Side-chain requirements of a nanobody directed at a DUF2171 protein

The target is a DUF2171 domain-containing protein from Microvirga aerilata.

Target sequence: MHQLQDIHPNMDVFSSDNRRVGVVSQVMGSILLLNCETGNHLPTAIPLAWVVEVDGLVRLAKSGASLHWLTS

Starting nanobody: EVQLQASGGGFVQPGGSLRLSCAASGSLSSIVMVGWFRQAPGKEREFVSAIQNSPGGESYYADSVKGRFTISRDNSKNTVYLQMNSLRAEDTATYYCAPIPPFGGGDRYNYWGQGTQVTVSS

Predicted structure:
Amino acid sequence: MHQLQDIHPNMDVFSSDNRRVGVVSQVMGSILLLNCETGNHLPTAIPLAWVVEVDGLVRLAKSGASLHWLTS
Amino acid sequence: EVQLQASGGGFVQPGGSLRLSCAASGSLSSIVMVGWFRQAPGKEREFVSAIQNSPGGESYYADSVKGRFTISRDNSKNTVYLQMNSLRAEDTATYYCAPIPPFGGGDRYNYWGQGTQVTVSS
């Protein structure tokens, strides 16, 4: 929940190693909804706790290769 | 695998109400949320509402529909509903329901199902 009010739709989301993860669709409590850039792909979700920096874009604490959200 | 089918659309006057249904076939256990999205002609698909799959699951709404739309789930029927009240012309769109998988765990969910048309017109 770092700088939650600074996360807006259409912001790019990057991994810690600068891989493009997706585009912000909606902040939903502790969940960040990401749009797929191709129109037929469904959106996905990440935990907001992964966010480490917001500065015109969203940066995650994890590298692209280690981005997996384990479901309960 | 899970498949979601949206239904319940129709023609309605401004100020009217409709209830959309999203019936699931298959298990939702690996899915974070079920969401409603809509797309009007010439516009991008936009988020409308979502409900978490977890016990006591939280519900979320786009600002444009907050207070007018209510999302709910009936687990005995494996169905999610969108109750739309106080409808406006701006709500005219094709409405889609879709599973929202966790990142990295559900990348194989890559298709939108058929939507249901909602038309709000005098």

The target site combines strand residues, including Met28, Leu33 and Thr44 to Ile46, with loop residues Asn40 to Pro43 and Leu67 to Trp69. The nanobody meets it mainly through CDR3 and the framework. Numbering is sequential along each chain rather than by an antibody scheme. All structures and binding effects described here are computed, and none has been measured. Each mutant derives from the parent sequence, the best nanobody so far.

1. With tyrosine in place of both Pro101 and Phe103, predicted binding is improved, and this mutant becomes the parent sequence. Tyr101 lies against target Leu42 and adds a backbone hydrogen bond to target Pro43, plausibly using the amide hydrogen that proline lacks. Tyr103 keeps phenylalanine's contacts with target Val21, Thr44, Ile46 and Leu67. Neither mutation is tested alone.

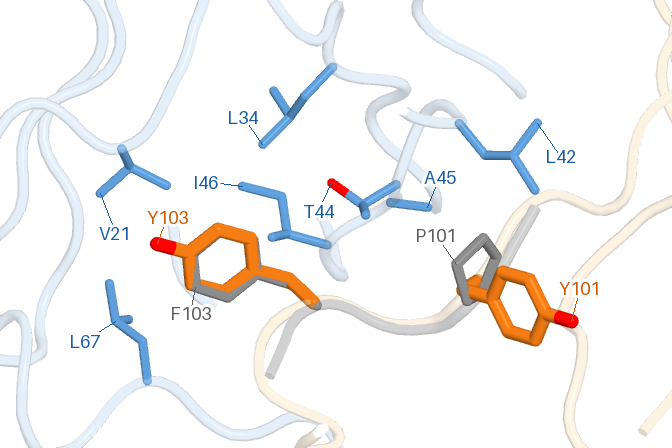
Tyrosines in place of Pro101 and Phe103 near target Leu42 and Ile46, with old side chains gray, new ones orange and target residues blue. Throughout, dashed lines are the polar contacts of just the one model drawn; the text counts only contacts that most of the models share.

2. Glutamate in place of Ile100, phenylalanine in place of Tyr101 and serine in place of Tyr109 greatly reduce predicted binding. No reliable complex emerges. Ile100 normally rests on target Leu33 and Thr44, where burying a charge would probably be costly.

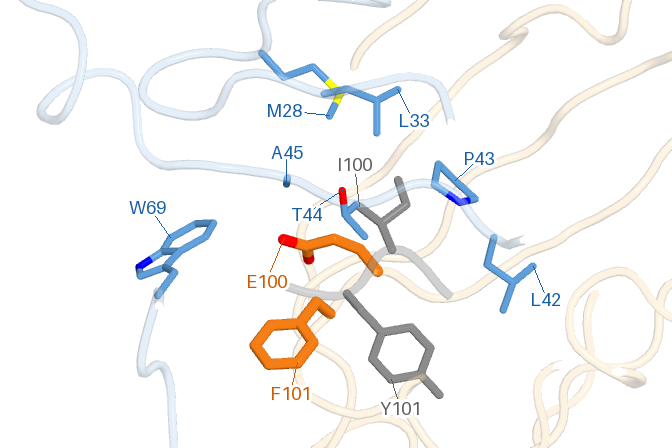
Glutamate in place of Ile100 and phenylalanine in place of Tyr101, overlaid on the parent pose near target Leu33 and Leu42.

3. Glutamine in place of Gly104 and isoleucine in place of Asn110 leave predicted binding essentially unchanged. Gln104 adds hydrogen bonds to target His68 and Trp69, while Ile110 shifts backbone bonding from target His41 and Leu42 to Asn40. Gains and losses may cancel, and the parent sequence stands.

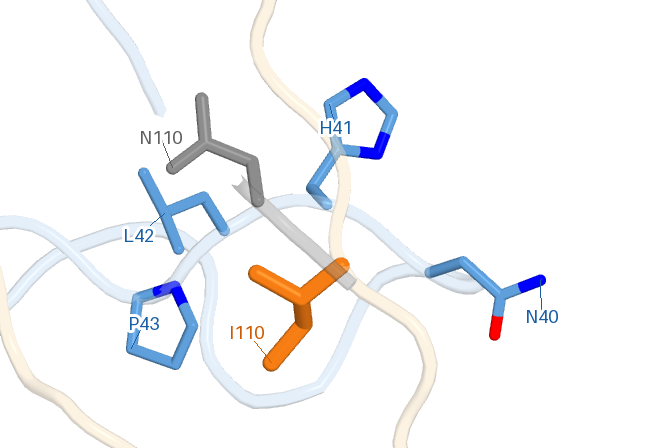
Isoleucine in place of Asn110, beside target Asn40 to Pro43.

4. With glycine in place of Ser30, valine in place of Tyr103 and serine in place of Asn110, predicted binding is about the same. Val103 loses target Val21 and Thr44 but reaches Trp50 and preserves the backbone bonds to Ala45 and Trp69. Ser110 still bonds to target Leu42, and position 30 remains outside the interface. Nothing is carried forward.

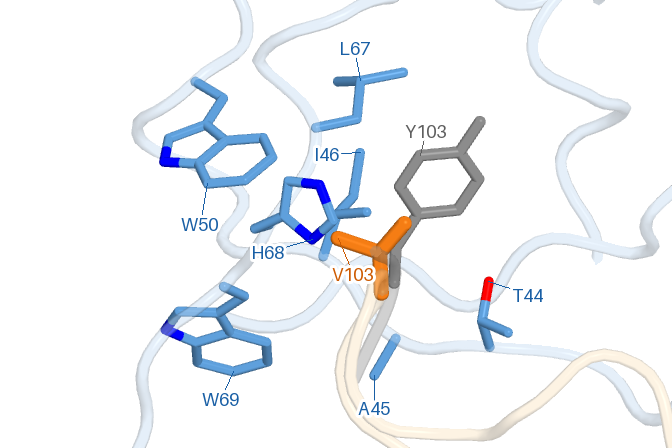
Valine in place of Tyr103, among target Ile46, Trp50 and Leu67.

5. Lysine in place of Tyr103 and glutamate in place of Tyr111 reduce predicted binding. Lys103 loses tyrosine's packing and its backbone bonds to target Ala45 and Trp69, while Glu111 only grazes target Asn40, where the ring used to rest. Either loss could be responsible.

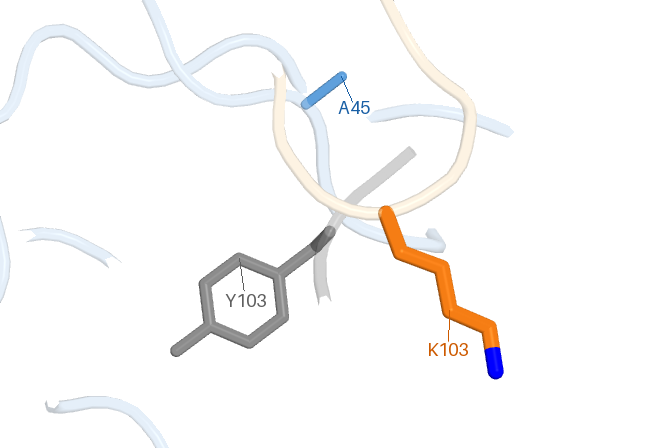
Lysine in place of Tyr103 near target Ala45, with the parent overlaid on the new pose.

6. Phenylalanine in place of Ile100, glycine in place of Tyr101 and alanine in place of Tyr109 sharply reduce predicted binding. The mutant has no dependable placement. Phenylalanine may crowd target Leu33, while glycine removes the side chain covering target Leu42 and may loosen CDR3.

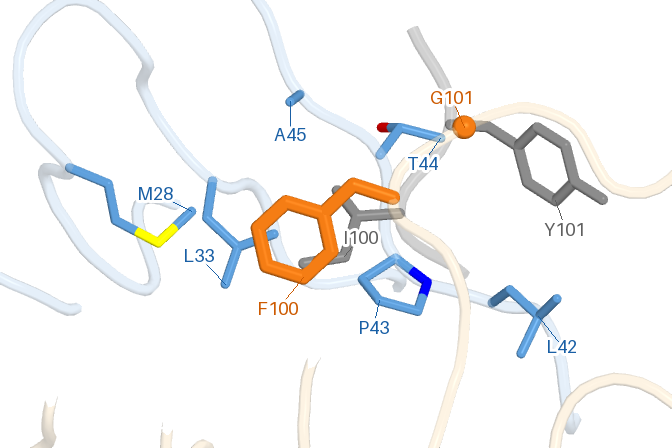
Phenylalanine in place of Ile100 and glycine in place of Tyr101, overlaid on the parent pose near target Leu33 and Leu42.

7. For asparagine in place of Pro99, leucine in place of Tyr103 and arginine in place of Asn110, predicted binding is reduced. Asn99 largely lets go of target Leu42, and Arg110 of target His41. Leu103 moves toward target Pro47 and Trp50 and loses the backbone bond to Trp69, suggesting a less well seated loop.

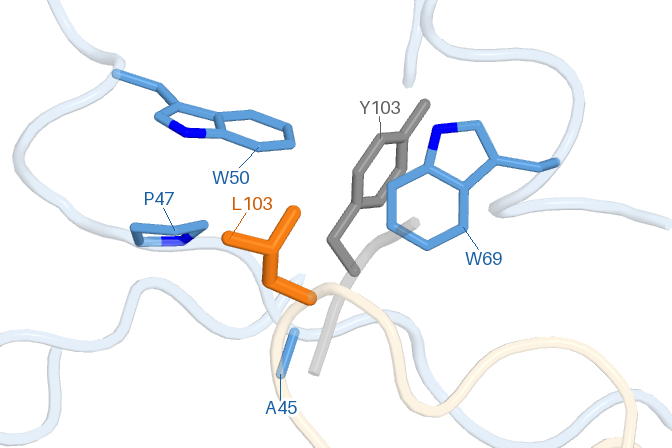
Leucine in place of Tyr103 near target Pro47 and Trp50, with the parent overlaid on the new pose.

8. Alanine in place of Ile100 and lysine in place of Gly104 greatly reduce predicted binding. No convincing arrangement is found. Alanine may be too short to cover target Leu33, and lysine may disturb the backbone bond to target His68.

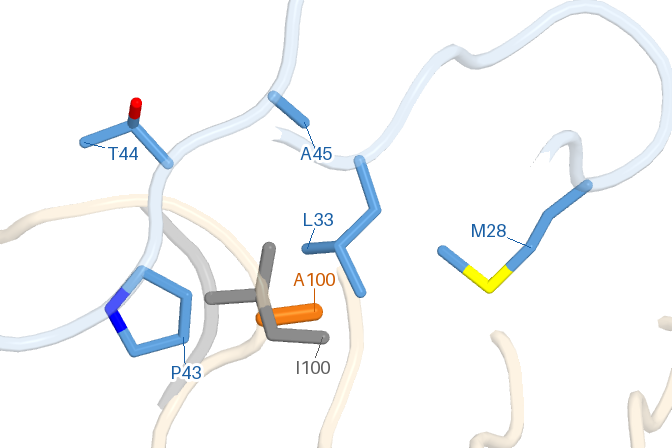
Alanine in place of Ile100, overlaid on the parent pose near target Leu33 and Thr44.

9. With threonine in place of Ile100 and aspartate in place of Tyr101, predicted binding is severely reduced. The complex is too uncertain to inspect, but both mutations bring polar groups to positions that faced the target's hydrophobic Leu33 and Leu42, a likely mismatch.

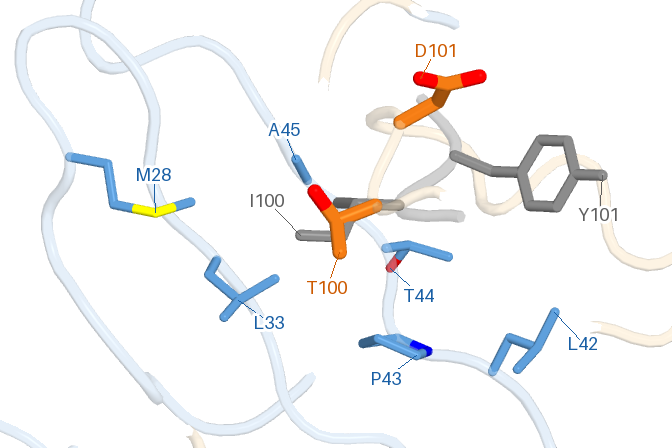
Threonine in place of Ile100 and aspartate in place of Tyr101, overlaid on the parent pose near target Leu33 and Leu42.

10. Leucine in place of Val32 and alanine in place of Asn110 improve predicted binding, and both enter the parent sequence. Leu32 keeps target Trp69 and exchanges target Ile31 for Thr71. Ala110 gives up target His41, which binder Tyr111 now touches, and settles against target Leu42 while retaining their backbone bond. Better nonpolar packing may outweigh the lost bond between binder Tyr101 and target Pro43.

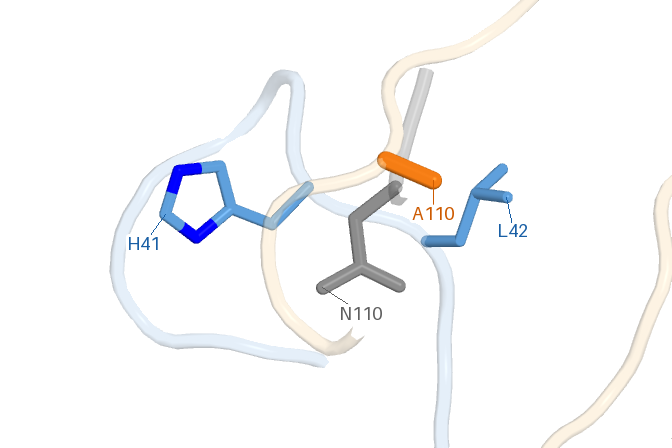
Alanine in place of Asn110, beside target His41 and Leu42.

11. Proline in place of Ile100, tryptophan in place of Tyr103 and alanine in place of Tyr111 strongly reduce predicted binding. No trustworthy pose results. Proline could distort CDR3, tryptophan could crowd target Ile46 and Leu67, and alanine removes the ring that met target Asn40 and His41.

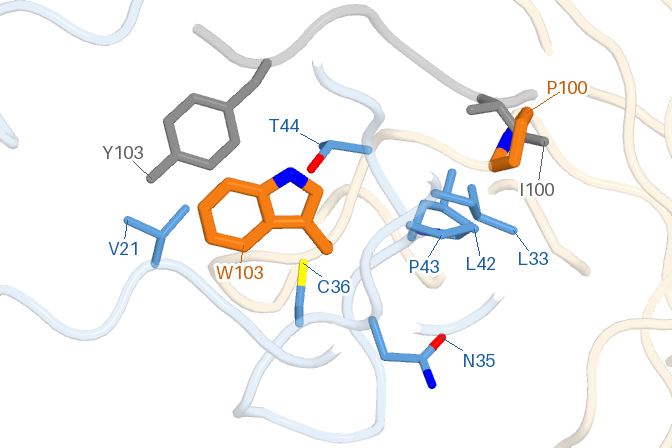
Proline in place of Ile100 and tryptophan in place of Tyr103, overlaid on the parent pose near target Val21, Leu33 and Thr44.

12. With isoleucine in place of Pro99 and serine in place of Arg108, predicted binding is greatly reduced. The nanobody cannot be placed reliably. In the parent sequence, Pro99 contacts target Leu42 whereas Arg108 only brushes target His41, so lost proline rigidity is one plausible cause.

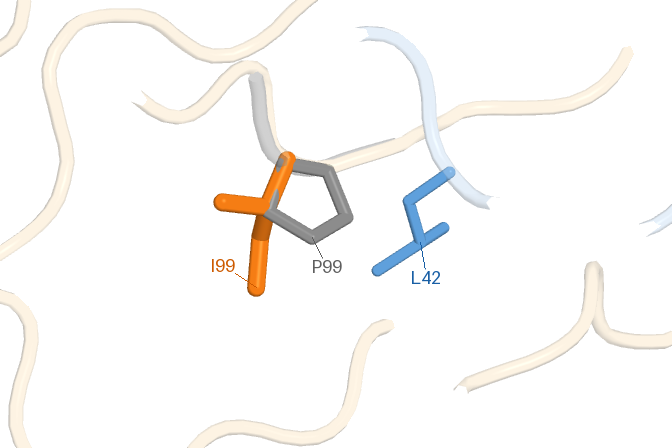
Isoleucine in place of Pro99, beside target Leu42.

13. Asparagine in place of Leu32, lysine in place of Arg108 and aspartate in place of Tyr111 sharply reduce predicted binding. None of the new residues holds a lasting contact. Packing against target Trp69, Thr71, Asn40 and His41 disappears at these positions, probably because small polar groups substitute poorly for leucine and tyrosine. Binder Trp112 also loses its backbone bond to target Asn40.

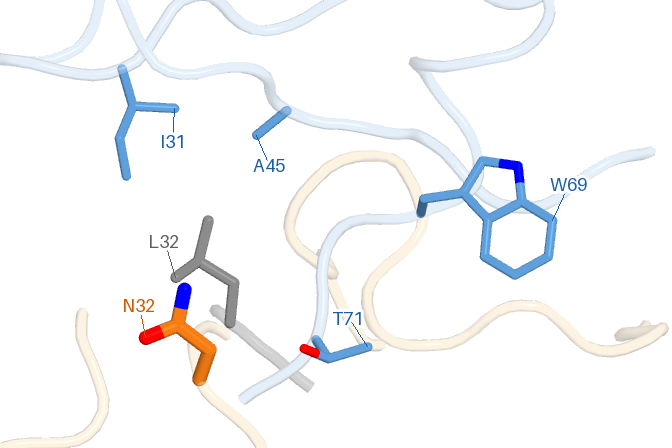
Asparagine in place of Leu32, near target Trp69 and Thr71.

14. For valine in place of Ile31, alanine in place of Gln52 and aspartate in place of Tyr109, predicted binding is reduced. Only a marginal contact between binder Gln52 and target Ile31 is lost, so the contacts do not explain this result.

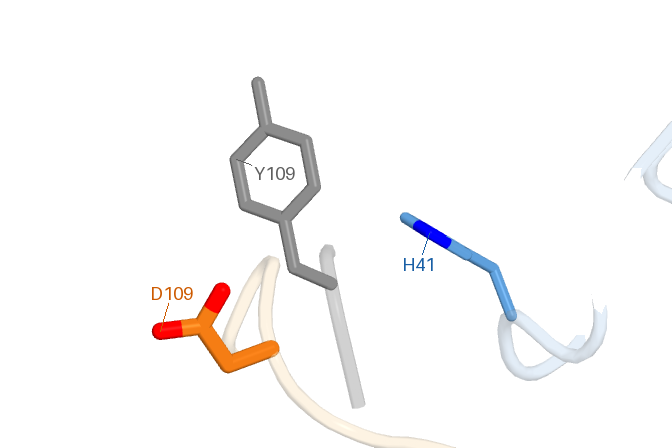
Aspartate in place of Tyr109, shown with target His41.

15. Aspartate in place of Leu32, histidine in place of Ile100 and leucine in place of Gly104 greatly reduce predicted binding. No credible complex is obtained. Target Trp69 and Leu33 are each offered a polar partner instead of an aliphatic one, which probably suits neither.

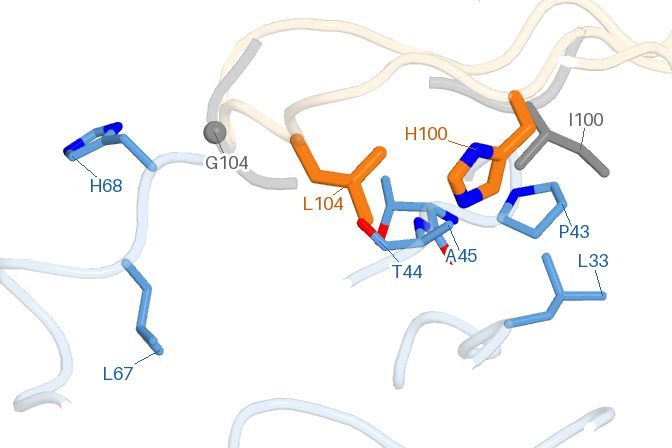
Histidine in place of Ile100 and leucine in place of Gly104, overlaid on the parent pose near target Leu33 and His68.

16. With phenylalanine in place of Met33, aspartate in place of Ser54 and lysine in place of Tyr103, predicted binding is improved, and all three are kept. Phe33 extends packing from target Met28 to target Ile31, while position 54 stays clear of the interface. Lys103 lies along target Thr44, Ile46 and Leu67, presumably through its aliphatic stem, and binder Asp107 gains a hydrogen bond to target Thr44. Unlike in mutant 5, lysine preserves the backbone bonds to target Ala45 and Trp69, so its effect appears to depend on the surrounding sequence.

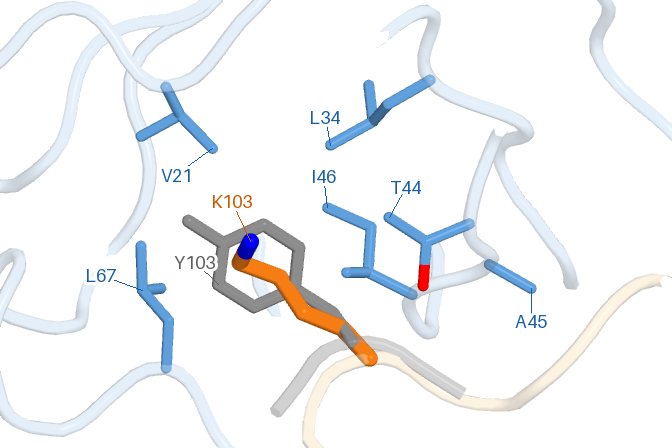
Lysine in place of Tyr103, among target Thr44, Ile46 and Leu67.

Mutant 16 is the best design overall. Its predicted binding is greatly improved over the start, and its interface is modelled with moderate confidence.

Final sequence: EVQLQASGGGFVQPGGSLRLSCAASGSLSSILFVGWFRQAPGKEREFVSAIQNDPGGESYYADSVKGRFTISRDNSKNTVYLQMNSLRAEDTATYYCAPIYPKGGGDRYAYWGQGTQVTVSS

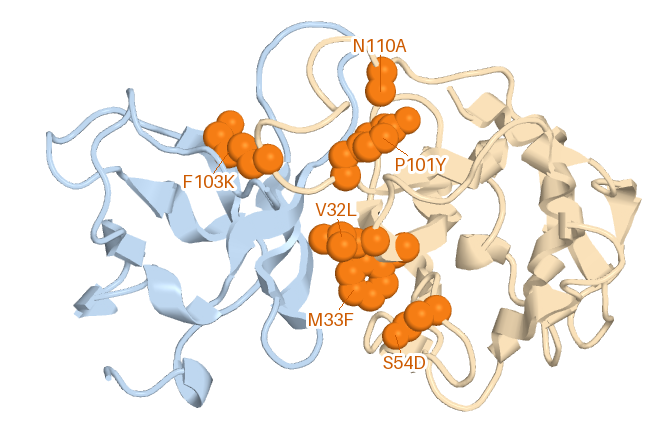
The final complex, with the target pale blue, the nanobody pale orange and side chains that differ from the start as orange spheres.

The predictions favor a CDR3 whose backbone bonds to target Leu42, Ala45 and Trp69, supported by binder Pro99, Ile100 and Tyr101. Every mutant replacing Ile100 fares far worse, although none changes it alone. Binder position 103 is more tolerant, accepting aromatic residues, valine or lysine in designs that preserve its backbone bonds, and position 110 accommodates a small side chain such as alanine.

Around this loop, the favored binder places Leu32 on target Trp69, Phe33 on target Met28 and Ile31, and Tyr111 on target Asn40 and His41, with framework Phe37, Phe47, Tyr60 and Trp112 completing the surface. Since all mutations come in groups, individual effects remain inferences, but the predictions argue against replacing Pro99 or Ile100, against glycine or aspartate at 101, and against small polar or acidic residues at 32 and 111.